Client: Which surface of the target does the binder cover?

Consultant: The target is a cystatin-like fold lipoprotein from Bacillaceae. The covered surface spans exposed strands, a lysine-bearing loop and the acidic start of a helix. Structures and outcomes alike are computed here, and no experiment supports them.

Client: The target sequence is MMKRLGIVVTAAVFLAACGNGNSYDKAIDEVIEIENEALKKPGVKKDIDSLKREKACIRVFEEGKYIVIDYEIRTNDISSWVYKKDENSYNRDAGADDEVEELESVYVENEDLCQD

The starting design, a 93-residue minibinder, is MSRAERHLRKITQIIRRYLDDPSLVSESIKESIYNFLASNAEELVFEVGDKLIILRREIEGDKIVIYLIISEISLPGKPLDVFNFYSPLKESQ

Computed backbone of the complex, before any changes:
């Protein structure tokens, strides 16, 4: 399929291709953004102003169905969350640890920060 | 590790996020939470530090949902946050 229909076709391809960036890069950025909104909730005790992606152990399971993030929210206190994809968005799922326990990750980022 | 043990770990981690002194989540508190998780009890309510903690069990469709509700003792009707833990209503394994 080598047909080209000018800029309109290219623009449509780019819109679709923008959803295909690096394997999990966009999904990881989404999870980090959601976690940062959660960190702004009142009452949360933390030593950080925000979570930076390079400061989290990030593990992806089941081709992006689950993303697990572990990070130091305050000295000697690791916050760990499983994010589960539902339709087109990720949500914290406090109980989803069960679902990932038996799985093998398909992508790991910042592995030196991962516990265990 | 059992589902109850995983939920206990997560529940205690979450509660600690709301305490200036995380060590206030004592072994006695952990035992009470575990006993709730391993039972059919509908509710467990306790205080730790300046926080009021409610664990509530409900049936929603084909799932059991445990709600963890964290509020300031002085404002019990205005939760700081609510967390959900799901399990199957019936485990058939």
């Amino acid at each position: 399929m080598m047909k080209r229909l000018g800029i309109v076709v290219t623009a449509a391809v780019f819109l679709a291709a923008c959803g295909n960036g690096n394997s999990y890069d966009k999904a990881i950025d989404e999870v980090i953004e959601i976690e940062n909104e959660a960190l702004k909730k009142p009452g949360v005790k933390k030593d950080i102003d925000s979570l930076k992606r390079e400061k989290a152990c990030i593990r992806v399971f089941e081709e992006g169905k689950y993303i697990v993030i572990d990070y130091e929210i305050r000295t000697n206190d690791i916050s760990s969350w499983v994010y589960k994809k539902d339709e087109n968005s990720y949500n914290r799922d406090a109980g989803a640890d069960d679902e990932v326990e038996e799985l093998e990750s398909v992508y790991v980022e910042n592995e030196d920060l991962c516990q265990d | 590790m059992s589902r109850a043990e995983r939920h206990l770990r997560k529940i205690t981690q979450i509660i600690r996020r709301y305490l200036d002194d995380p060590s206030l989540v004592s072994e006695s508190i952990k035992e009470s939470i575990y006993n709730f998780l391993a039972s059919n009890a509908e509710e467990l309510v306790f205080e730790v530090g300046d926080k009021l903690i409610i664990l509530r069990r409900e049936i929603e469709g084909d799932k059991i949902v445990i709600y963890l509700i964290i509020s300031e003792i002085s404002l019990p009707g205005k939760p700081l946050d609510v967390f959900n833990f799901y399990s199957p209503l019936k485990e058939s394994q």

The first candidate is R17E, in the binder's first helix. Arg17 lies against target Ile73 and shares a backbone hydrogen bond with target Lys45. What happens?

Consultant: Computed binding goes up sharply, making this the working design. Glu17 keeps both contacts and adds a hydrogen bond to target Ser79. Binder Gln13 also engages target Ser79 and Ser80, while binder Arg16 pairs with target Asp77. An acid probably suits this spot, among the target's basic side chains, better than arginine does.

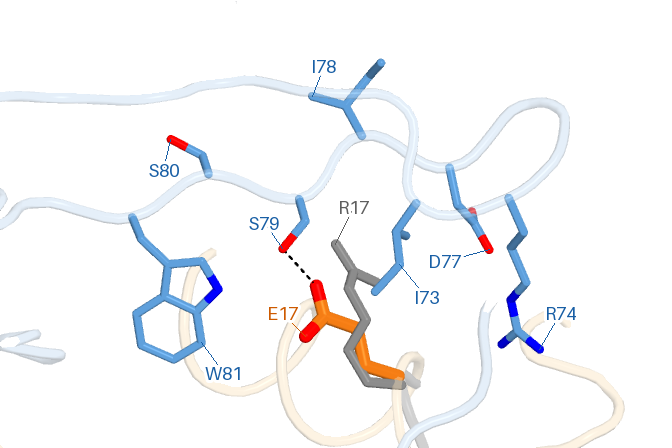
R17E is shown near target Ile73, Asp77 and Ser79, with the old side chain gray, the new one orange and target residues blue. In every panel, a dashed line is a polar contact in that particular model; only those that persist from model to model count as bonds in the text.

Client: What about K10R/Y18F/E58V/S74D? In the first helix, Lys10 bonds to the target's Ser80 backbone and Asp97, and Tyr18 rests on its Gly43 and Val44. Binder Glu58 and Ser74 make no lasting contact.

Consultant: It underperforms the working design in silico. Arg10 and Phe18 preserve the old contacts, and the other two stay unengaged. Binder Arg16 loses its salt bridge to target Asp77, but no single substitution can be blamed.

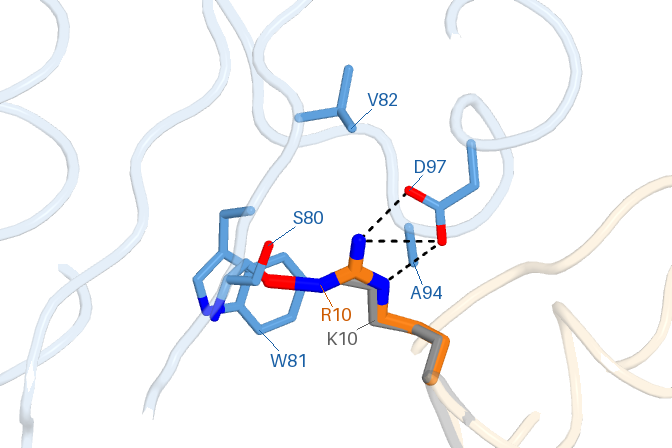
K10R is shown near target Ser80, Trp81 and Asp97.

Client: And F85E? Phe85, on the binder's fourth strand, sits against target Ala94.

Consultant: Computed binding goes down. Glu85 still reaches Ala94, but binder Leu80 loses target Pro42. A carboxylate is probably a poor cover for this small nonpolar patch.

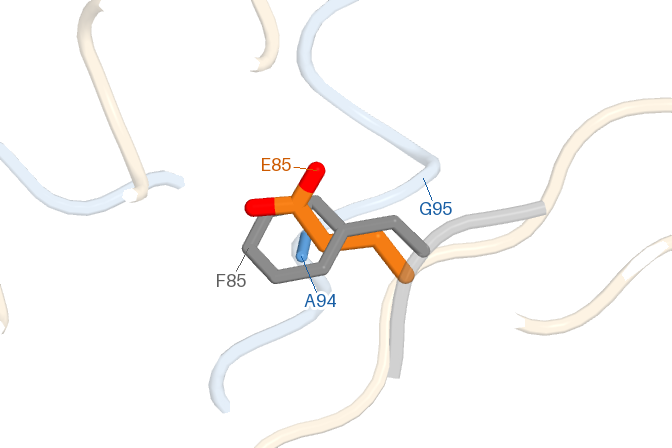
F85E is shown beside target Ala94 and Gly95.

Client: Next is K10W/Y18Q/L80W/F85H. Lys10 holds target Ser80 and Asp97, Tyr18 covers target Gly43 and Val44, and the fourth strand's Leu80 and Phe85 meet target Pro42 and Ala94.

Consultant: This one underperforms badly in silico. Trp10 trades its polar bonds for packing against target Trp81, Arg92 and Ala94. Gln18 bonds to the target's Pro42 backbone but leaves Val44. Trp80 and His85 disengage, and binder Phe83 loses target Trp81. The new contacts apparently cannot repay such widespread losses.

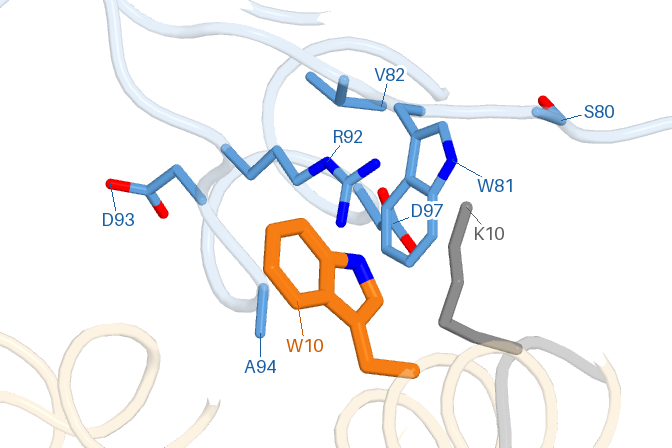
K10W is shown near target Trp81, Arg92, Ala94 and Asp97.

Client: How does E17V/L19N/D81L/F85I fare? Glu17 meets target Lys45, Ile73 and Ser79, and the backbone of Leu19, just past the helix, bonds to target Arg74. Asp81 pairs with target Lys41, and Phe85 touches target Ala94.

Consultant: Computed binding falls. Val17 gains target Val44 but cannot hydrogen-bond to Ser79, Leu81 gives up the salt bridge, and Ile85 only grazes Ala94. Asn19 keeps the backbone bond, which needs no particular side chain. The lost polar pairings may contribute.

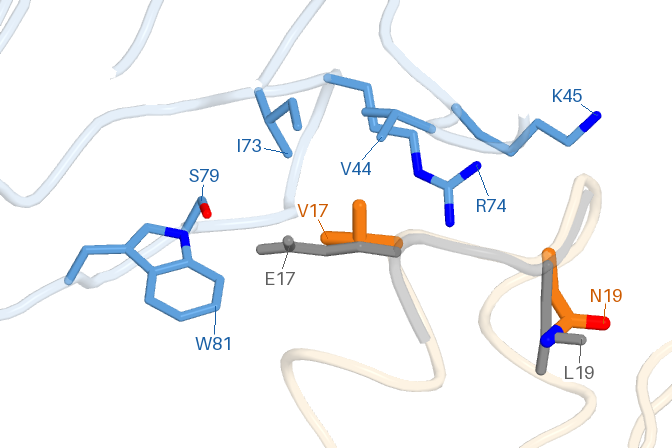
E17V and L19N are shown near target Val44, Ile73, Arg74 and Ser79.

Client: Consider E17K/L19Q/L80V/F85W. Glu17 and Leu19 make those same contacts, while Leu80 and Phe85 lean on target Pro42 and Ala94.

Consultant: The drop in computed binding is large. Lys17 loses target Ile73 and Ser79 and brings positive charge near target Arg92. Val80 falls short of Pro42, though Gln19 keeps its backbone bond and Trp85 covers target Ala94 and Gly95. Repulsion at position 17 would fit the earlier gain from removing arginine, but it is not isolated here.

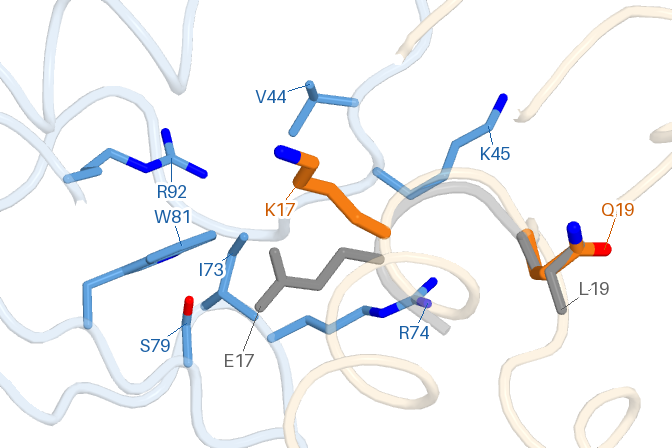
E17K and L19Q are shown near target Lys45, Arg74, Ser79 and Arg92.

Client: What of S2T/L24E/N84P/K90S? Asn84, on the fourth strand, brushes target Ala94 and Gly95. The others are loop residues without a regular partner.

Consultant: Computed binding is essentially unchanged, so the working design stays. Pro84 remains marginal and the others stay free. Binder Phe85 gains target Gly95 while binder Arg16 loses target Asp77. These peripheral positions seem tolerant.

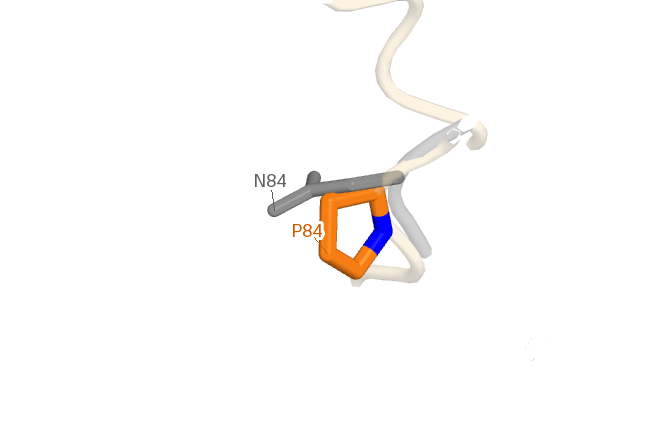
N84P is shown with no target residue close enough to draw.

Client: Then comes R16K/E17D/P22E/F85E. Arg16 bonds to target Arg74 and Asp77, Glu17 meets target Lys45, Ile73 and Ser79, the loop residue Pro22 rests on target Arg74, and Phe85 on target Ala94.

Consultant: It underperforms by a wide margin in silico. The binder's placement is too uncertain to describe new contacts. F85E is unfavorable alone, and shortening the side chains at 16 and 17 may compound that.

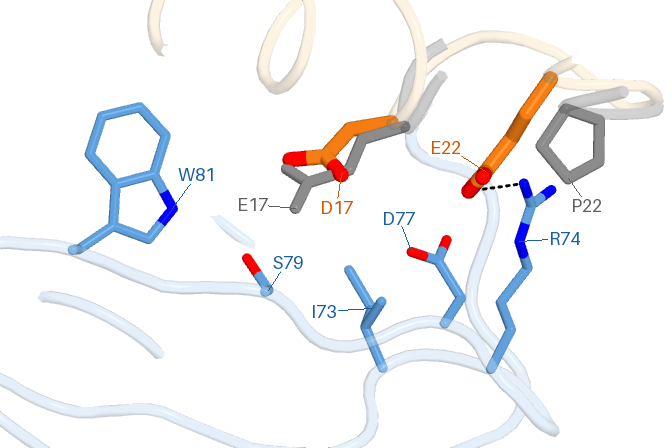
E17D and P22E are shown near target Ile73, Arg74, Asp77 and Ser79.

Client: And Q13N/E17Y/Y18L/F83W? Gln13 hydrogen-bonds to target Ser79 and Ser80, Glu17 also bonds to Ser79, Tyr18 covers target Gly43 and Val44, and Phe83 meets target Trp81.

Consultant: Computed binding goes down steeply, and no reliable arrangement of the complex emerges. Resizing four interface side chains may spoil the fit, but there are no dependable contacts to confirm it.

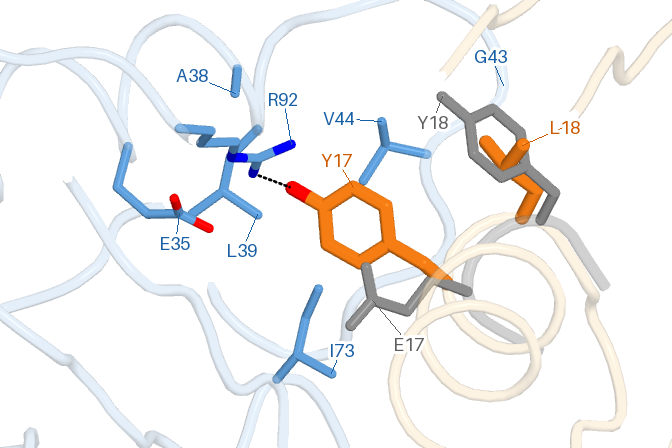
E17Y and Y18L are shown near target Leu39, Gly43, Val44 and Ile73.

Client: What does R9H do? Arg9, in the first helix, forms a salt bridge with target Asp97.

Consultant: The candidate ties with the working design in silico. His9 has no persistent partner, so that bridge looks dispensable, perhaps because binder Lys10 also pairs with Asp97.

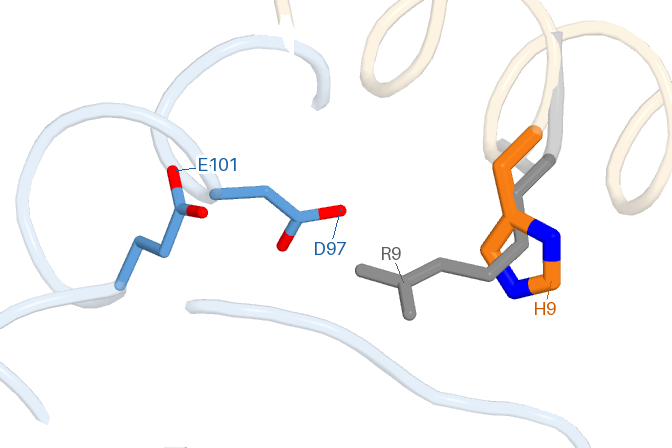
R9H is shown near target Asp97 and Glu101.

Client: How about I64V? Ile64, on the binder's third strand, does not engage the target.

Consultant: Computed binding holds level. Val64 stays out of the interface, and although binder Phe85 picks up target Gly95, the working design is kept.

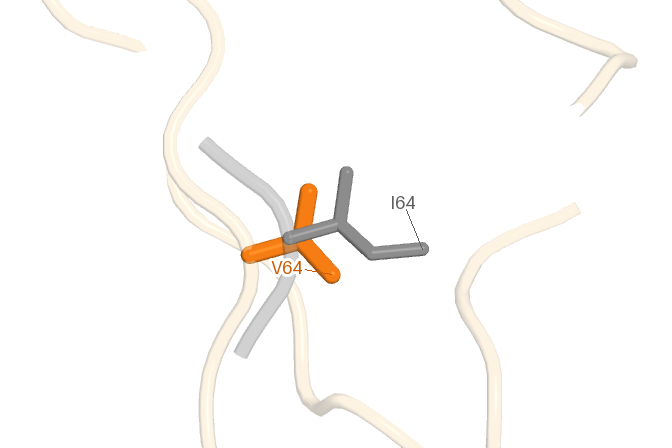
I64V is shown with no target residue in drawing range.

Client: And D20G? Asp20, in the loop after the first helix, forms a salt bridge with target Lys45.

Consultant: There is no real change in computed binding. Gly20 only skims target Lys45 and Arg74, and elsewhere binder Arg16 loses target Asp77 while Phe85 gains target Gly95. The Lys45 bridge may be too exposed to water to contribute much.

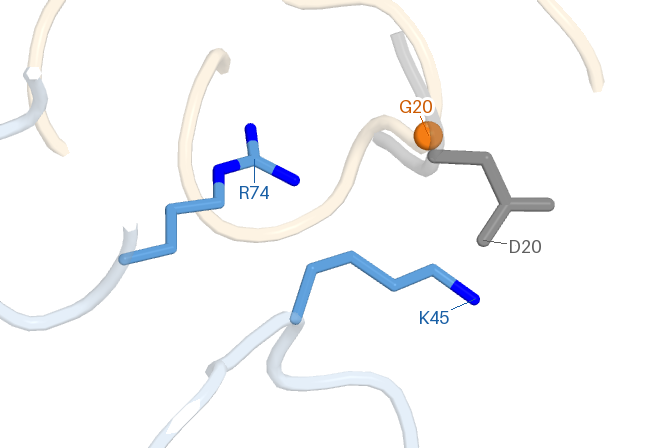
D20G is shown beside target Lys45 and Arg74.

Client: What if D20Q replaces that same partner of target Lys45?

Consultant: It performs about equally in silico. Gln20 makes only glancing contact with target Lys45 and Arg74, again suggesting that the charge is optional.

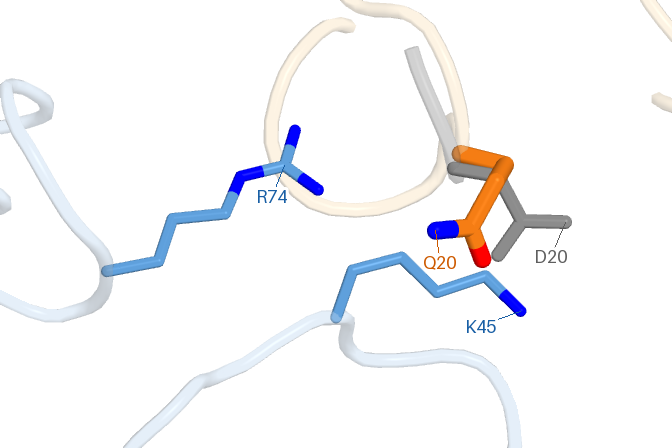
D20Q is shown beside target Lys45 and Arg74.

Client: Next is R3L/K10Q/Y18F/L80A. Arg3, early in the first helix, pairs with target Asp98. Lys10 holds target Ser80 and Asp97, while Tyr18 and Leu80 cover the target loop from Pro42 to Val44.

Consultant: Computed binding drops a long way. Leu3 and Ala80 lose their partners, and Gln10 merely rests on target Ala94, though Phe18 keeps its packing. Binder Asp81 also loses its bridge to target Lys41, and binder Phe83 leaves target Trp81. Removing two positive charges facing the acidic helix plausibly contributes.

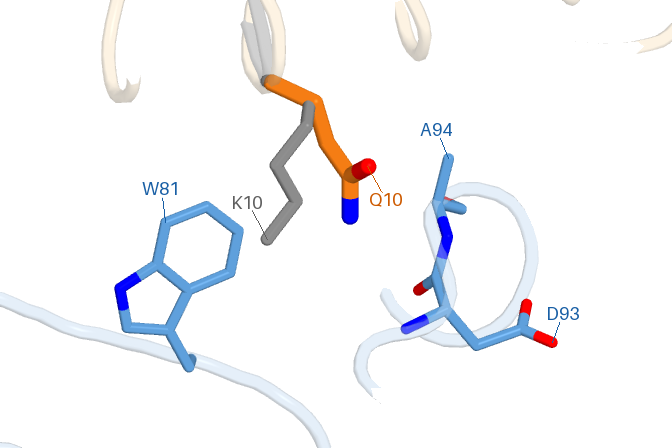
K10Q is shown near target Trp81, Asp93 and Ala94, with the old binder laid onto the new pose.

Client: What about D20E, again in place of the aspartate paired with target Lys45?

Consultant: Computed binding stays about where it is. Glu20 preserves the salt bridge, so keeping or dropping it seems to matter little.

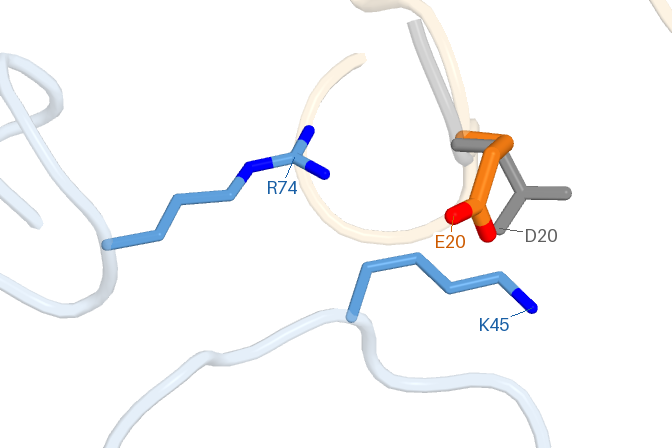
D20E is shown beside target Lys45 and Arg74.

Client: And K10Q/I14V/D20A/F83E? Lys10 bonds to target Ser80 and Asp97, Asp20 pairs with target Lys45, and Ile14 and Phe83 both contact target Trp81.

Consultant: It underperforms heavily in silico. Gln10 touches target Ala94 and hydrogen-bonds to Asp97 but loses Ser80. Val14 still meets Trp81, whereas Glu83 abandons it for a bridge to target Lys41. Ala20 makes little contact. Since position 20 is tolerant, the lost backbone bond and reduced cover over Trp81 are likelier causes.

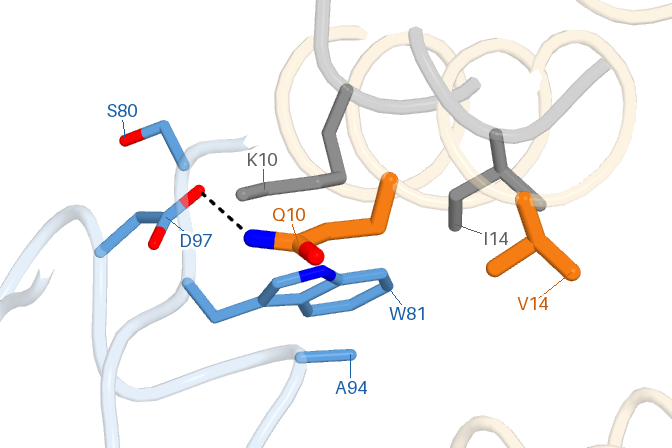
K10Q and I14V are shown near target Ser80, Trp81, Ala94 and Asp97.

Client: How does H7W/T12V/N84P/K90S fare? In the first helix, His7 grazes target Asp98 and Thr12 has no partner. Asn84 brushes target Ala94 and Gly95, and Lys90 is free.

Consultant: It outperforms the working design in silico and takes its place, with all four substitutions carried forward. Trp7 lies against target Gly95 and hydrogen-bonds to its backbone, and binder Phe85 reaches Gly95 too. The other three gain no contacts. Glycine leaves backbone exposed for a flat ring, so H7W is the likeliest contributor, though it is never tested alone.

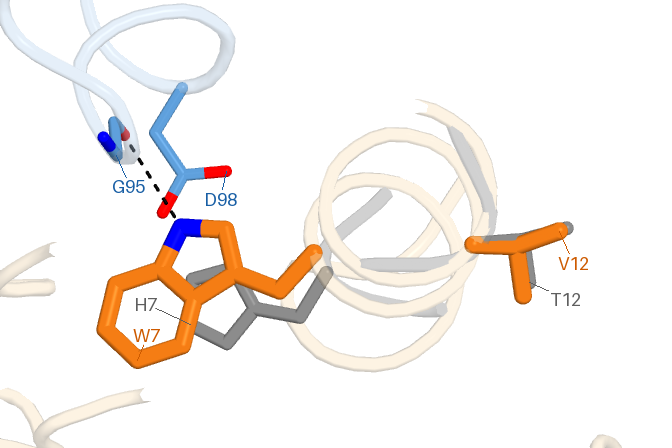
H7W and T12V are shown with target Gly95 and Asp98.

Client: What does K10E do? In this working design, Lys10 hydrogen-bonds to the target's Ser80 backbone.

Consultant: Computed binding goes down sharply. Glu10 loses that bond and sits against target Trp81 and Ala94, close to the like charge of target Asp93. The binder shifts, with Arg3 leaving target Asp98 and Arg6 pairing with target Glu99. A carboxylate cannot donate a hydrogen bond as lysine does, and the acidic surroundings probably repel it.

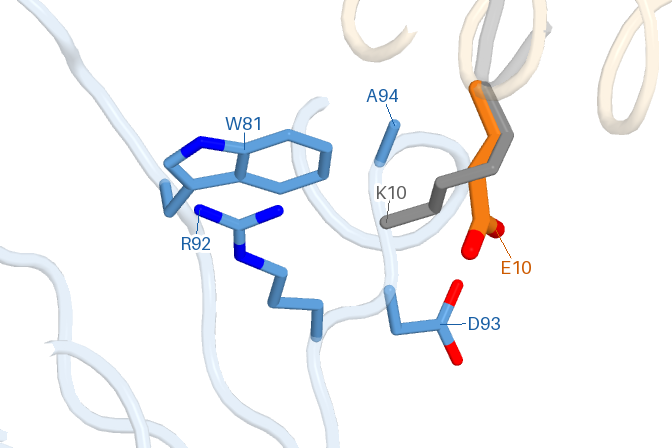
K10E is shown near target Trp81, Asp93 and Ala94, with the old binder laid onto the new pose.

Client: And K10R/E17D/P22F/F85Y? Lys10 bonds to target Ser80, Glu17 meets target Lys45, Ile73 and Ser79, Pro22 rests on target Arg74, and Phe85 covers target Ala94 and Gly95.

Consultant: This candidate underperforms greatly in silico. Arg10 keeps Ser80 and adds target Trp81 and Asp97, and Phe22 spreads onto target Asn76 and Asp77. However, Asp17, while still bonded to Ser79, loses Ile73 and lies near the negative Asp77. Binder Arg16 loses its bridge there, and both Trp7 and Tyr85 leave Gly95. Those losses may outweigh the gains.

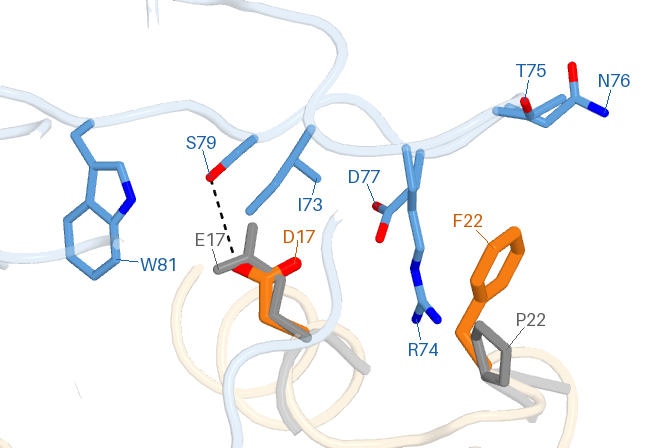
E17D and P22F are shown near target Ile73, Arg74, Asn76, Asp77 and Ser79.

Client: Which design is best overall?

Consultant: The one carrying H7W/T12V/R17E/N84P/K90S, which far outperforms the start in silico and has a confidently predicted interface. Its sequence is MSRAERWLRKIVQIIREYLDDPSLVSESIKESIYNFLASNAEELVFEVGDKLIILRREIEGDKIVIYLIISEISLPGKPLDVFPFYSPLSESQ

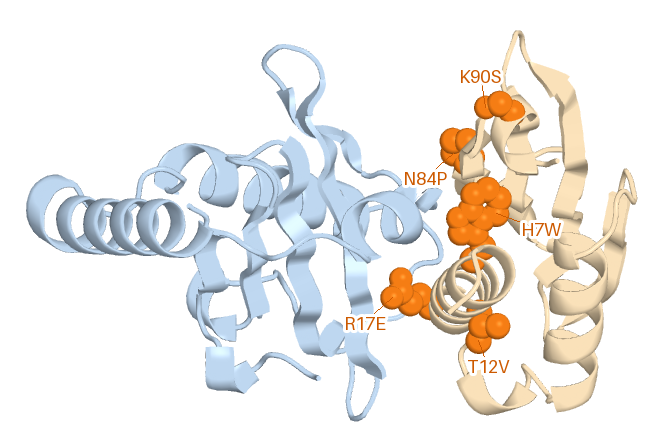
The whole final complex is shown with the target pale blue, the binder pale orange and side chains that differ from the start as orange spheres.

Client: So what does this target want from a binder?

Consultant: Single substitutions give the firmest evidence. The predictions favor glutamate over arginine at binder position 17, reaching target Ile73 and Ser79. They favor lysine over glutamate at 10, bonded to the target's Ser80 backbone, and phenylalanine over glutamate at 85, against target Ala94.

Less directly, they favor binder Trp7 on target Gly95, Gln13 at target Ser79 and Ser80, and Arg3 and Arg6 facing target Asp98. Nonpolar cover also appears useful, from binder Ile14 and Phe83 over target Trp81, and from Tyr18 and Leu80 over the target's Pro42 to Val44 loop. Binder positions 9, 20 and 64 tolerate the changes tried. The predictions advise against acids at 10 or 85, positive charge at 17, and trading several established contacts for new ones at once.